Designing a minibinder against a plant isochorismatase-like protein

The target is an isochorismatase-like domain-containing protein from Viridiplantae.

Target sequence: MTDSETCLICIDMQNEFCLPTSPLCVAGAMGCLPKVTEAIEAARAKHLHVIWVIREHHPSGVDIEYTRTHLFKDGGGSTVPGTKGAELVEGLEVRHGELVLVKKRFSAFLHTHLDLVLRRLKVRRVVLCGVQTPNCVRATAVDALGHDYEVAVLSDATASKSEAVQEANLEDMRCMGIVTPTTAAWAAAL

Starting binder sequence: MKLTKEQRLQRVRDKGADAKRNYRMTLRFAASYGPKAKALRIAKEDFKAEMARIAREYRRIKAED

Predicted structure:
Amino acid sequence: MTDSETCLICIDMQNEFCLPTSPLCVAGAMGCLPKVTEAIEAARAKHLHVIWVIREHHPSGVDIEYTRTHLFKDGGGSTVPGTKGAELVEGLEVRHGELVLVKKRFSAFLHTHLDLVLRRLKVRRVVLCGVQTPNCVRATAVDALGHDYEVAVLSDATASKSEAVQEANLEDMRCMGIVTPTTAAWAAAL
Amino acid sequence: MKLTKEQRLQRVRDKGADAKRNYRMTLRFAASYGPKAKALRIAKEDFKAEMARIAREYRRIKAED
């Protein structure tokens, strides 16, 4: 049994945000998928906690940010349960015993039980992968920091719409004291 | 507003400073797990690769008319 104080949190690796044909596609998302896979495999091999964070919204749009309600007009939607867009991208699979946590907002901590679960698991270090770096990843990283977790954001297992956006956000997070190693450097340190 | 050549060169120098800071933070982070030679080697290789990319960008901008 591992007494891991580290949790890998995989954020929003869903078809809606990753597939080039999806309305909310993050341009770099499929490009980071191999590193996300590497991070998950490393976490499993070292018996770290793995938590999957996904976005799911009621078909009415009642629980999405008020700035995004237009996505639900005229029979639209985003990451509605049961739709292709809500599913994880092909190649990613939740293993038995790994927690799946649904969020409605950018931060995985906001209006969820994430902090409760992490404290119950005695997690001290949060490692983030997934999409999108400037949004859900960053909001979650900042909240984790605000709850006094040690925070790492895997620089190559996260993605933005462009390299310029990726670089700017990683730099800004580093100024806050968030470490941004490559997946390989992180995995080798486990 | 358009950046001057010197402003673009300064942005690249700033990227260099950030890469050095990221390397130092990565070393401290790796040490918190108990330092392993492989992790330190990879961190150093990543840093060298990033500095090389930054140097190429600097030379490209400097060579502009």
């Amino acid at each position: 049994m591992t007494d891991s104080e580290t949790c890998l949190i995989c954020i929003d690796m869903q078809n809606e945000f990753c597939l080039p044909t999806s309305p909310l596609c993050v341009a770099g998302a499929m490009g980071c998928l191999p590193k996300v896979t590497e991070a998950i495999e490393a976490a499993r091999a070292k018996h770290l906690h793995v938590i999957w964070v996904i976005r799911e919204h009621h078909p009415s749009g009642v629980d999405i940010e008020y700035t995004r309600t237009h996505l639900f007009k005229d029979g639209g939607g985003s990451t509605v349960p049961g739709t292709k867009g809500a599913e994880l991208v092909e190649g990613l699979e939740v293993r038995h015993g790994e927690l799946v946590l649904v969020k409605k907002r950018f931060s995985a901590f906001l209006h969820t039980h994430l902090d409760l679960v992490l404290r119950r698991l005695k997690v001290r270090r949060v490692v983030l992968c997934g999409v999108q770096t400037p949004n859900c990843v960053r909001a979650t990283a900042v909240d984790a920091l605000g709850h006094d977790y040690e925070v790492a954001v895997l620089s190559d297992a996260t993605a933005s719409k462009s390299e310029a956006v990726q670089e700017a956000n990683l730099e800004d997070m580093r100024c806050m004291g968030i470490v941004t190693p490559t997946t390989a450097a992180w995995a080798a340190a486990l | 507003m358009k950046l001057t050549k010197e402003q673009r060169l300064q942005r690249v120098r700033d990227k260099g400073a950030d890469a050095k800071r990221n390397y130092r933070m990565t070393l401290r982070f790796a040490a918190s797990y108990g330092p392993k030679a492989k992790a330190l080697r990879i961190a150093k290789e990543d840093f060298k690769a990033e500095m090389a990319r930054i140097a190429r960008e600097y030379r490209r901008i400097k060579a502009e008319d």

All structures and binding effects described here are computed predictions, not measurements.

Would you expect glutamine in place of Asp46, in the binder's second helix, to destabilise the complex? Yes, the modelled complex is likely destabilised. The change removes a negative charge and lengthens the side chain while keeping it polar. Neither design can be placed reliably on the target, so there are no contacts to explain the loss. The starting design remains the template, the best design so far and the one on which the next change is made.

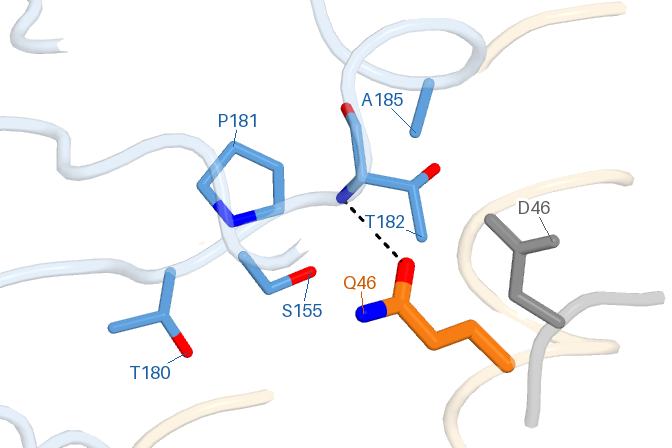
Glutamine in place of binder Asp46 near target Thr180, Pro181, Thr182 and Ala185, with the old side chain gray, the new one orange and target residues blue, as in all the close-ups. These views use one predicted model apiece and draw its polar contacts as dashes; the text counts only contacts that most of the models share.

Up, down or flat: binding with tyrosine in place of Arg21, in the binder's first helix? Flat, according to the prediction. A flexible, positively charged side chain gives way to a neutral aromatic ring, but the binder's position on the target is uncertain with either. With nothing gained, the template keeps arginine.

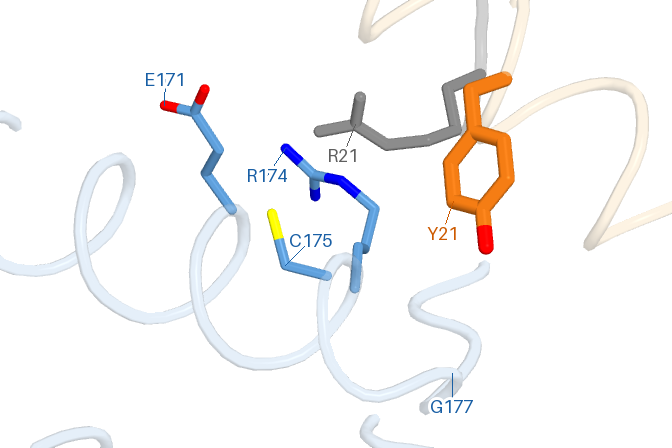
Tyrosine in place of binder Arg21, with target Glu171, Arg174, Cys175 and Gly177.

Does isoleucine in place of Met25, one turn further along the first helix, do anything to binding at all? Yes, it is predicted to weaken it. Both residues are hydrophobic, but methionine is long and pliable, whereas isoleucine branches next to the backbone and has less reach. Shape may therefore matter here, though neither design gives a trustworthy complex in which to check. Met25 stays.

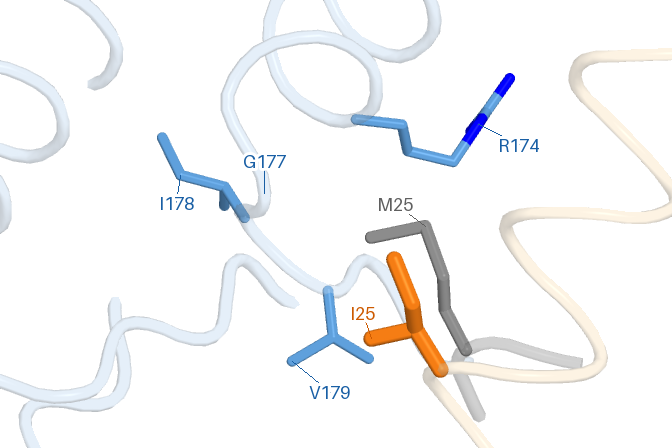
Isoleucine in place of binder Met25, with target Arg174, Gly177, Ile178 and Val179.

What happens to binding with tryptophan in place of Tyr33, at the end of the binder's first helix? It is expected to go down. Tryptophan keeps the aromatic character but is bulkier and lacks the hydroxyl group. Either difference could be responsible, and with no dependable placement before or after, contacts cannot decide between them. The template keeps tyrosine.

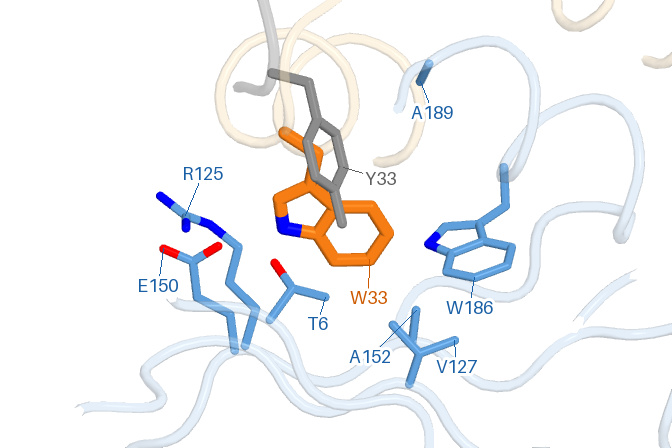
Tryptophan in place of binder Tyr33, with target Arg125, Val127, Glu150, Trp186 and Ala189.

Would serine in place of the binder's Asp46 strengthen its grip on the target? No, the predicted grip weakens. The docking again remains unresolved in both designs. Serine is shorter than aspartate and glutamine is longer, yet both fare worse, which suggests that polarity alone is not enough at this position. Aspartate is retained.

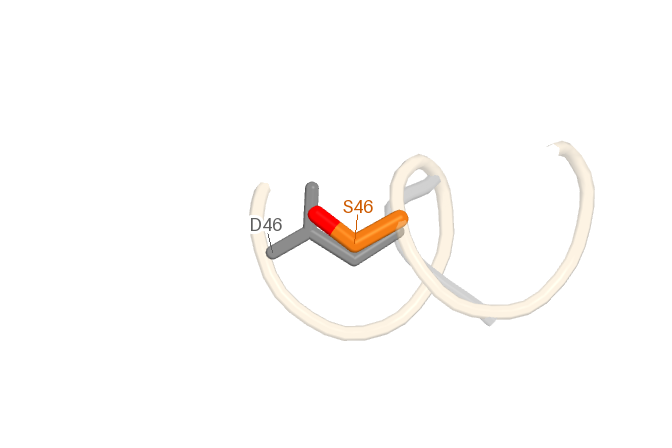
Serine in place of binder Asp46, with the old binder laid onto the new pose and no target residue near enough to draw.

Could lysine in place of Glu50, in the binder's second helix, boost affinity for the target? Yes, it is expected to boost binding. With glutamate the binder has no reliable placement. With lysine it takes up a defined position, and Lys50 forms a salt bridge with the target's Glu167. A reasonable reading is that reversing the charge turns a potential repulsion between two acids into an attraction. The Lys50 design becomes the template.

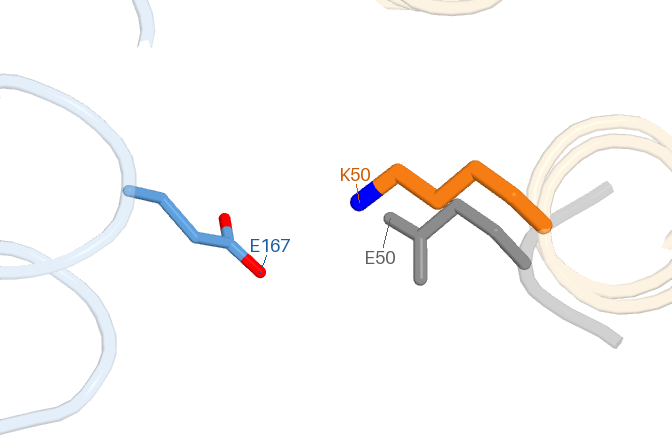
Lysine in place of binder Glu50, with target Glu167.

Would you expect isoleucine in place of the binder's Tyr33 to destabilise the complex? Yes, the complex is predicted to be less stable. In the template, Tyr33 rests against the target's Arg125, Ala189 and Leu190. With isoleucine, the binder as a whole loses its defined position. A flat ring can lie along an arginine side chain and cover neighbouring nonpolar groups in a way that a short, branched residue cannot. Since the larger tryptophan also did worse, the site seems to suit tyrosine's particular size and shape, and perhaps its hydroxyl. Tyr33 stays.

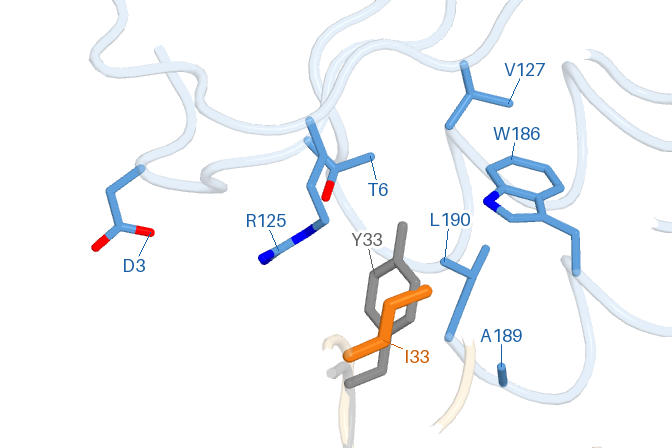
Isoleucine in place of binder Tyr33, with target Arg125, Val127, Trp186, Ala189 and Leu190.

Up, down or flat: binding with leucine in place of Phe29, in the binder's first helix? Up, in the prediction. Phenylalanine contacts the target's Ala152, Val179 and Trp186, while leucine keeps Val179, gives up the other two and picks up Pro181. Other binder residues gain as well. Tyr33 now sits against Trp186 and hydrogen-bonds to it, and Asn22 hydrogen-bonds to the backbone of the target's Thr180. The smaller side chain may let the helix settle more closely and leave Trp186 accessible to the tyrosine. Leu29 is carried forward.

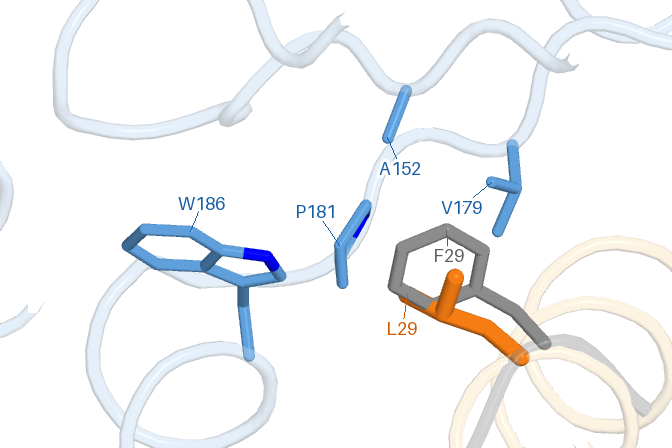
Leucine in place of binder Phe29, with target Ala152, Val179, Pro181 and Trp186.

Does methionine in place of Ile42, in the binder's second helix, do anything to binding? Yes, it is predicted to weaken it greatly. Ile42 lies against Ala184 and Ala185 on a target helix, and the methionine variant can no longer be docked with confidence. Alanines offer a low, firm surface, which a compact branched side chain probably covers better than a long, flexible one. The template keeps isoleucine.

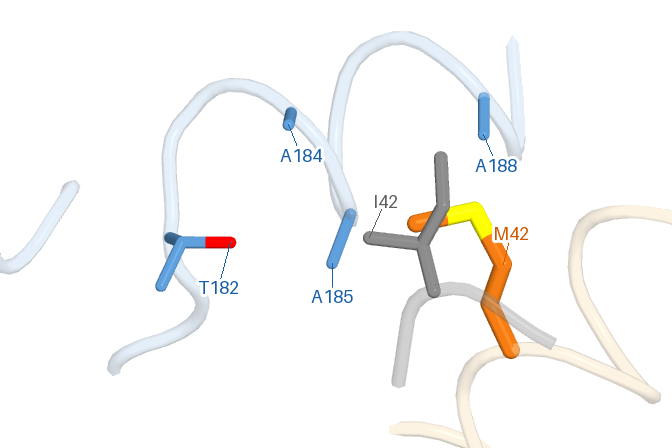
Methionine in place of binder Ile42, with target Thr182, Ala184, Ala185 and Ala188.

What happens to binding with leucine in place of Ala39, near the start of the binder's second helix? It is expected to drop sharply. The methyl group of Ala39 meets the target's Ala188 and Ala189, whereas leucine leaves the binder without a reliable placement. Alanine against alanine lets two helices approach very closely, so the extra bulk probably holds them apart. Ala39 stays.

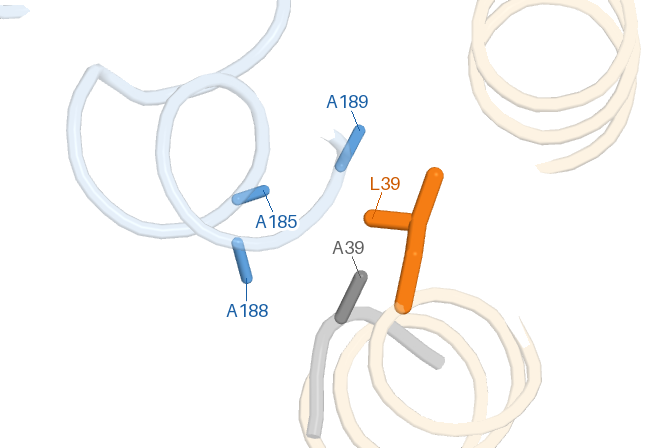
Leucine in place of binder Ala39, with target Ala185, Ala188 and Ala189.

Would arginine in place of the binder's Asp46 strengthen the grip? No, the predicted grip is far weaker. In the current template, Asp46 nestles against the target's Thr182 and hydrogen-bonds to it. With arginine, the arrangement of the complex becomes uncertain. A short carboxylate is a good acceptor for a threonine hydrogen bond, while arginine is a long, positive donor. Glutamine and serine also lost ground in the starting design, so both the reach and the charge of aspartate appear to matter. It is retained.

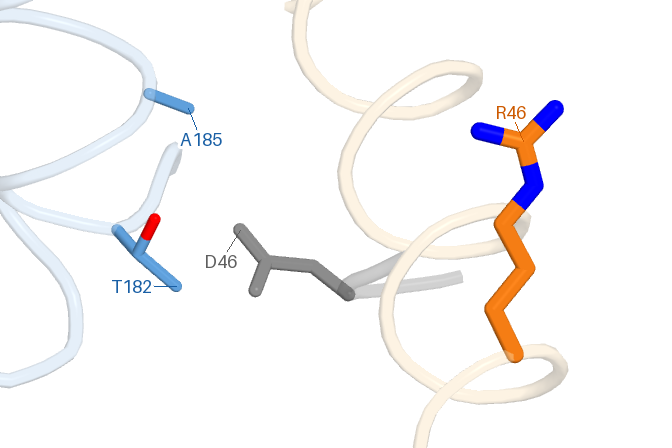
Arginine in place of binder Asp46, with the variant laid onto the earlier design's pose beside target Thr182 and Ala185.

Could tryptophan in place of the binder's Ala39 boost affinity? No, it is predicted to reduce binding by a large margin. The close fit of alanine against the target's Ala188 and Ala189 gives way to a complex with no dependable geometry. An aliphatic and an aromatic replacement have now both fared very poorly, which points to lack of room as the shared cause. The template keeps alanine.

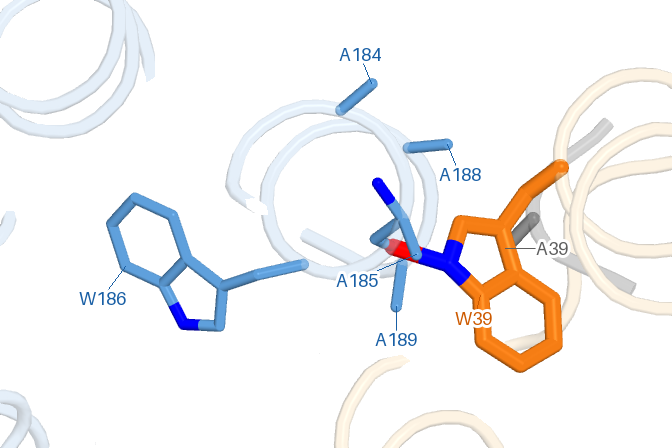
Tryptophan in place of binder Ala39, with target Ala184, Ala185, Trp186, Ala188 and Ala189.

Would you expect valine in place of Thr26, in the binder's first helix, to destabilise the complex? No, the modelled complex is likely stabilised. Threonine only grazes the target's Val179 and Pro181, while valine sits properly against Pro181. The two side chains have nearly the same shape, but valine has a methyl where threonine has a hydroxyl, which should suit the nonpolar proline ring. The gain comes even though binder Asn22 loses its hydrogen bond to the Thr180 backbone and binder Tyr33 loses its packing against Trp186. Val26 joins the template.

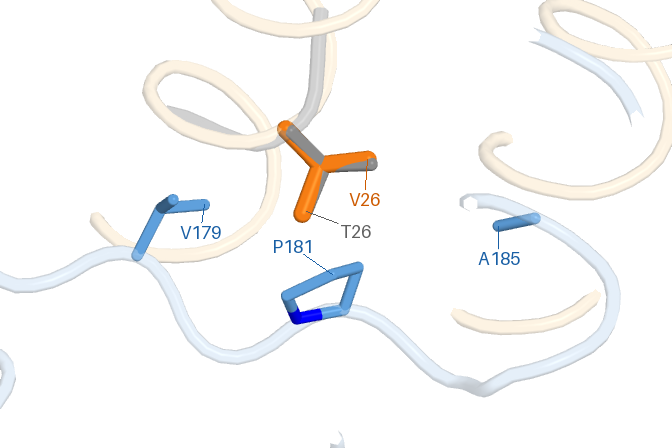
Valine in place of binder Thr26, with target Val179, Pro181 and Ala185.

Up, down or flat: binding with phenylalanine in place of Leu40, in the binder's second helix? Up, as modelled. Neither side chain makes a lasting contact with the target. In the binder's nearby loop, Lys36 gives up a hydrogen bond to the backbone of the target's Leu190 and comes to rest against Ala189. The ring may act indirectly, by adjusting how the binder's helices and loop sit together, but the contacts do not clearly explain the improvement. Phe40 is carried forward.

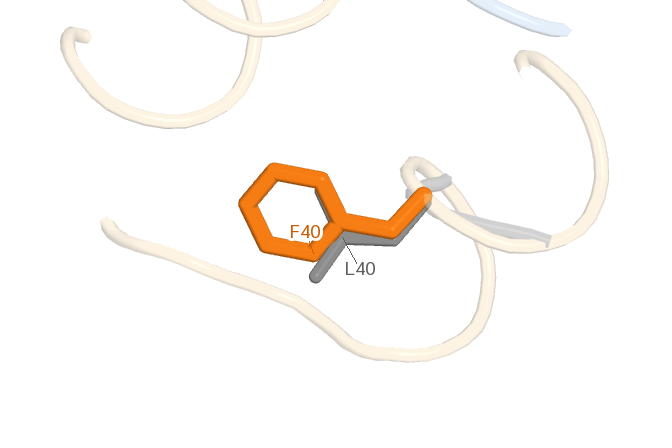
Phenylalanine in place of binder Leu40, with no target residue near enough to draw.

Does leucine in place of Ala30, in the binder's first helix, do anything to binding? Yes, it is predicted to strengthen it. Alanine just brushes the target's Ala189, whereas leucine reaches both Ala185 and Ala189, apparently filling a gap with hydrophobic surface. The same change was very costly at position 39, which faces the same target helix. The likely difference is that Ala39 already fits snugly, while Ala30 has room to spare. Leu30 enters the template.

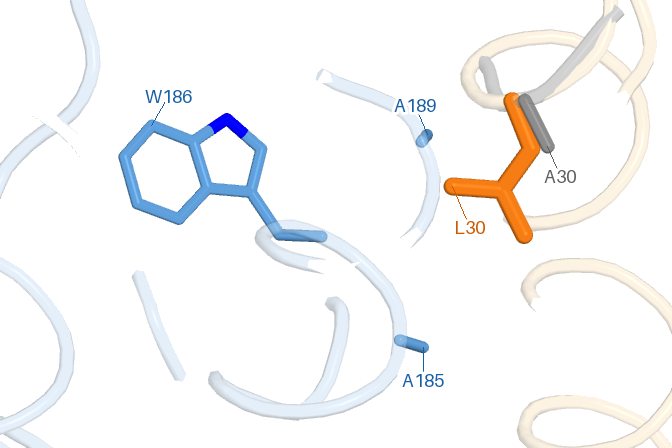
Leucine in place of binder Ala30, with target Ala185, Trp186 and Ala189.

What happens to binding with alanine in place of Val12, early in the binder's first helix? It is expected to stay put. Neither residue touches the target consistently, so trimming this side chain removes nothing evident from the interface. The template keeps valine.

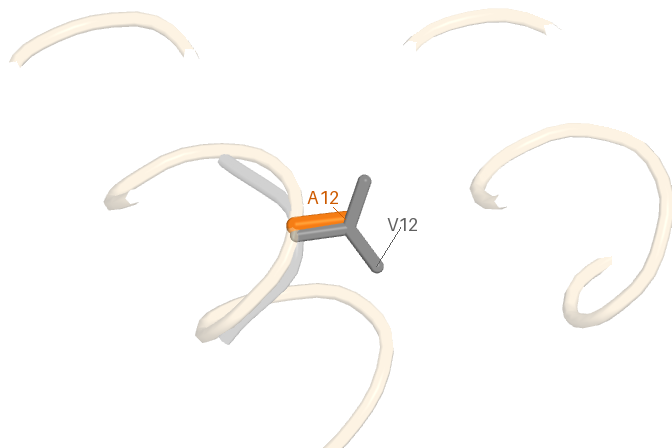
Alanine in place of binder Val12, with no target residue near enough to draw.

The best design overall carries Val26, Leu29, Leu30, Phe40 and Lys50. It is predicted to bind far better than the starting design, and its interface is modelled with confidence.

Final binder sequence: MKLTKEQRLQRVRDKGADAKRNYRMVLRLLASYGPKAKAFRIAKEDFKAKMARIAREYRRIKAED

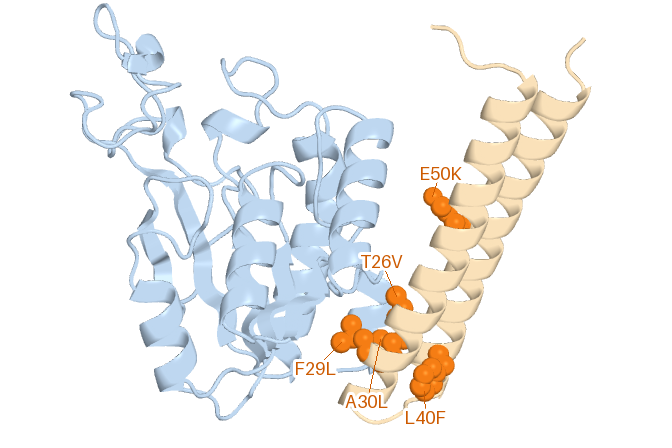
The whole final complex, with the target pale blue, the binder pale orange and the side chains that differ from the start shown as orange spheres.

The predictions favor a binder that covers the target's largely nonpolar stretch from Val179 to Leu190 with side chains sized to each spot. On the binder's first helix, that means valine at 26 against Pro181, leucine at 29 against Val179 and Pro181, and leucine at 30 over Ala185 and Ala189. Flexible Met25 lies along Arg174, Gly177 and Val179, while Tyr33 contacts Arg125, Trp186, Ala189 and Leu190 and hydrogen-bonds to Trp186. On the second helix, the preference is for tiny Ala39 against Ala188 and Ala189, and branched Ile42 against Ala184 and Ala185. Phenylalanine is favored at 40 despite making no steady contact.

Around this core, the predictions favor matched polar partners: binder Asp46 for the target's Thr182, and a positive residue at 50 for Glu167. The final model also has a salt bridge from binder Asp18 to Arg174, although Asp18 lies close to the like-charged Glu171, and hydrogen bonds from binder Asn22, Ser32 and Lys36 to Thr180, Arg125 and Ala189, respectively. Those four binder positions were not varied, so their importance is untested.

The predictions argue against bulk at binder position 39, an acid at 50, a phenylalanine ring at 29, a polar threonine at 26, and the replacements tried for Met25, Tyr33, Ile42 and Asp46. Added hydrophobic surface appears to help against this target only where there is room for it.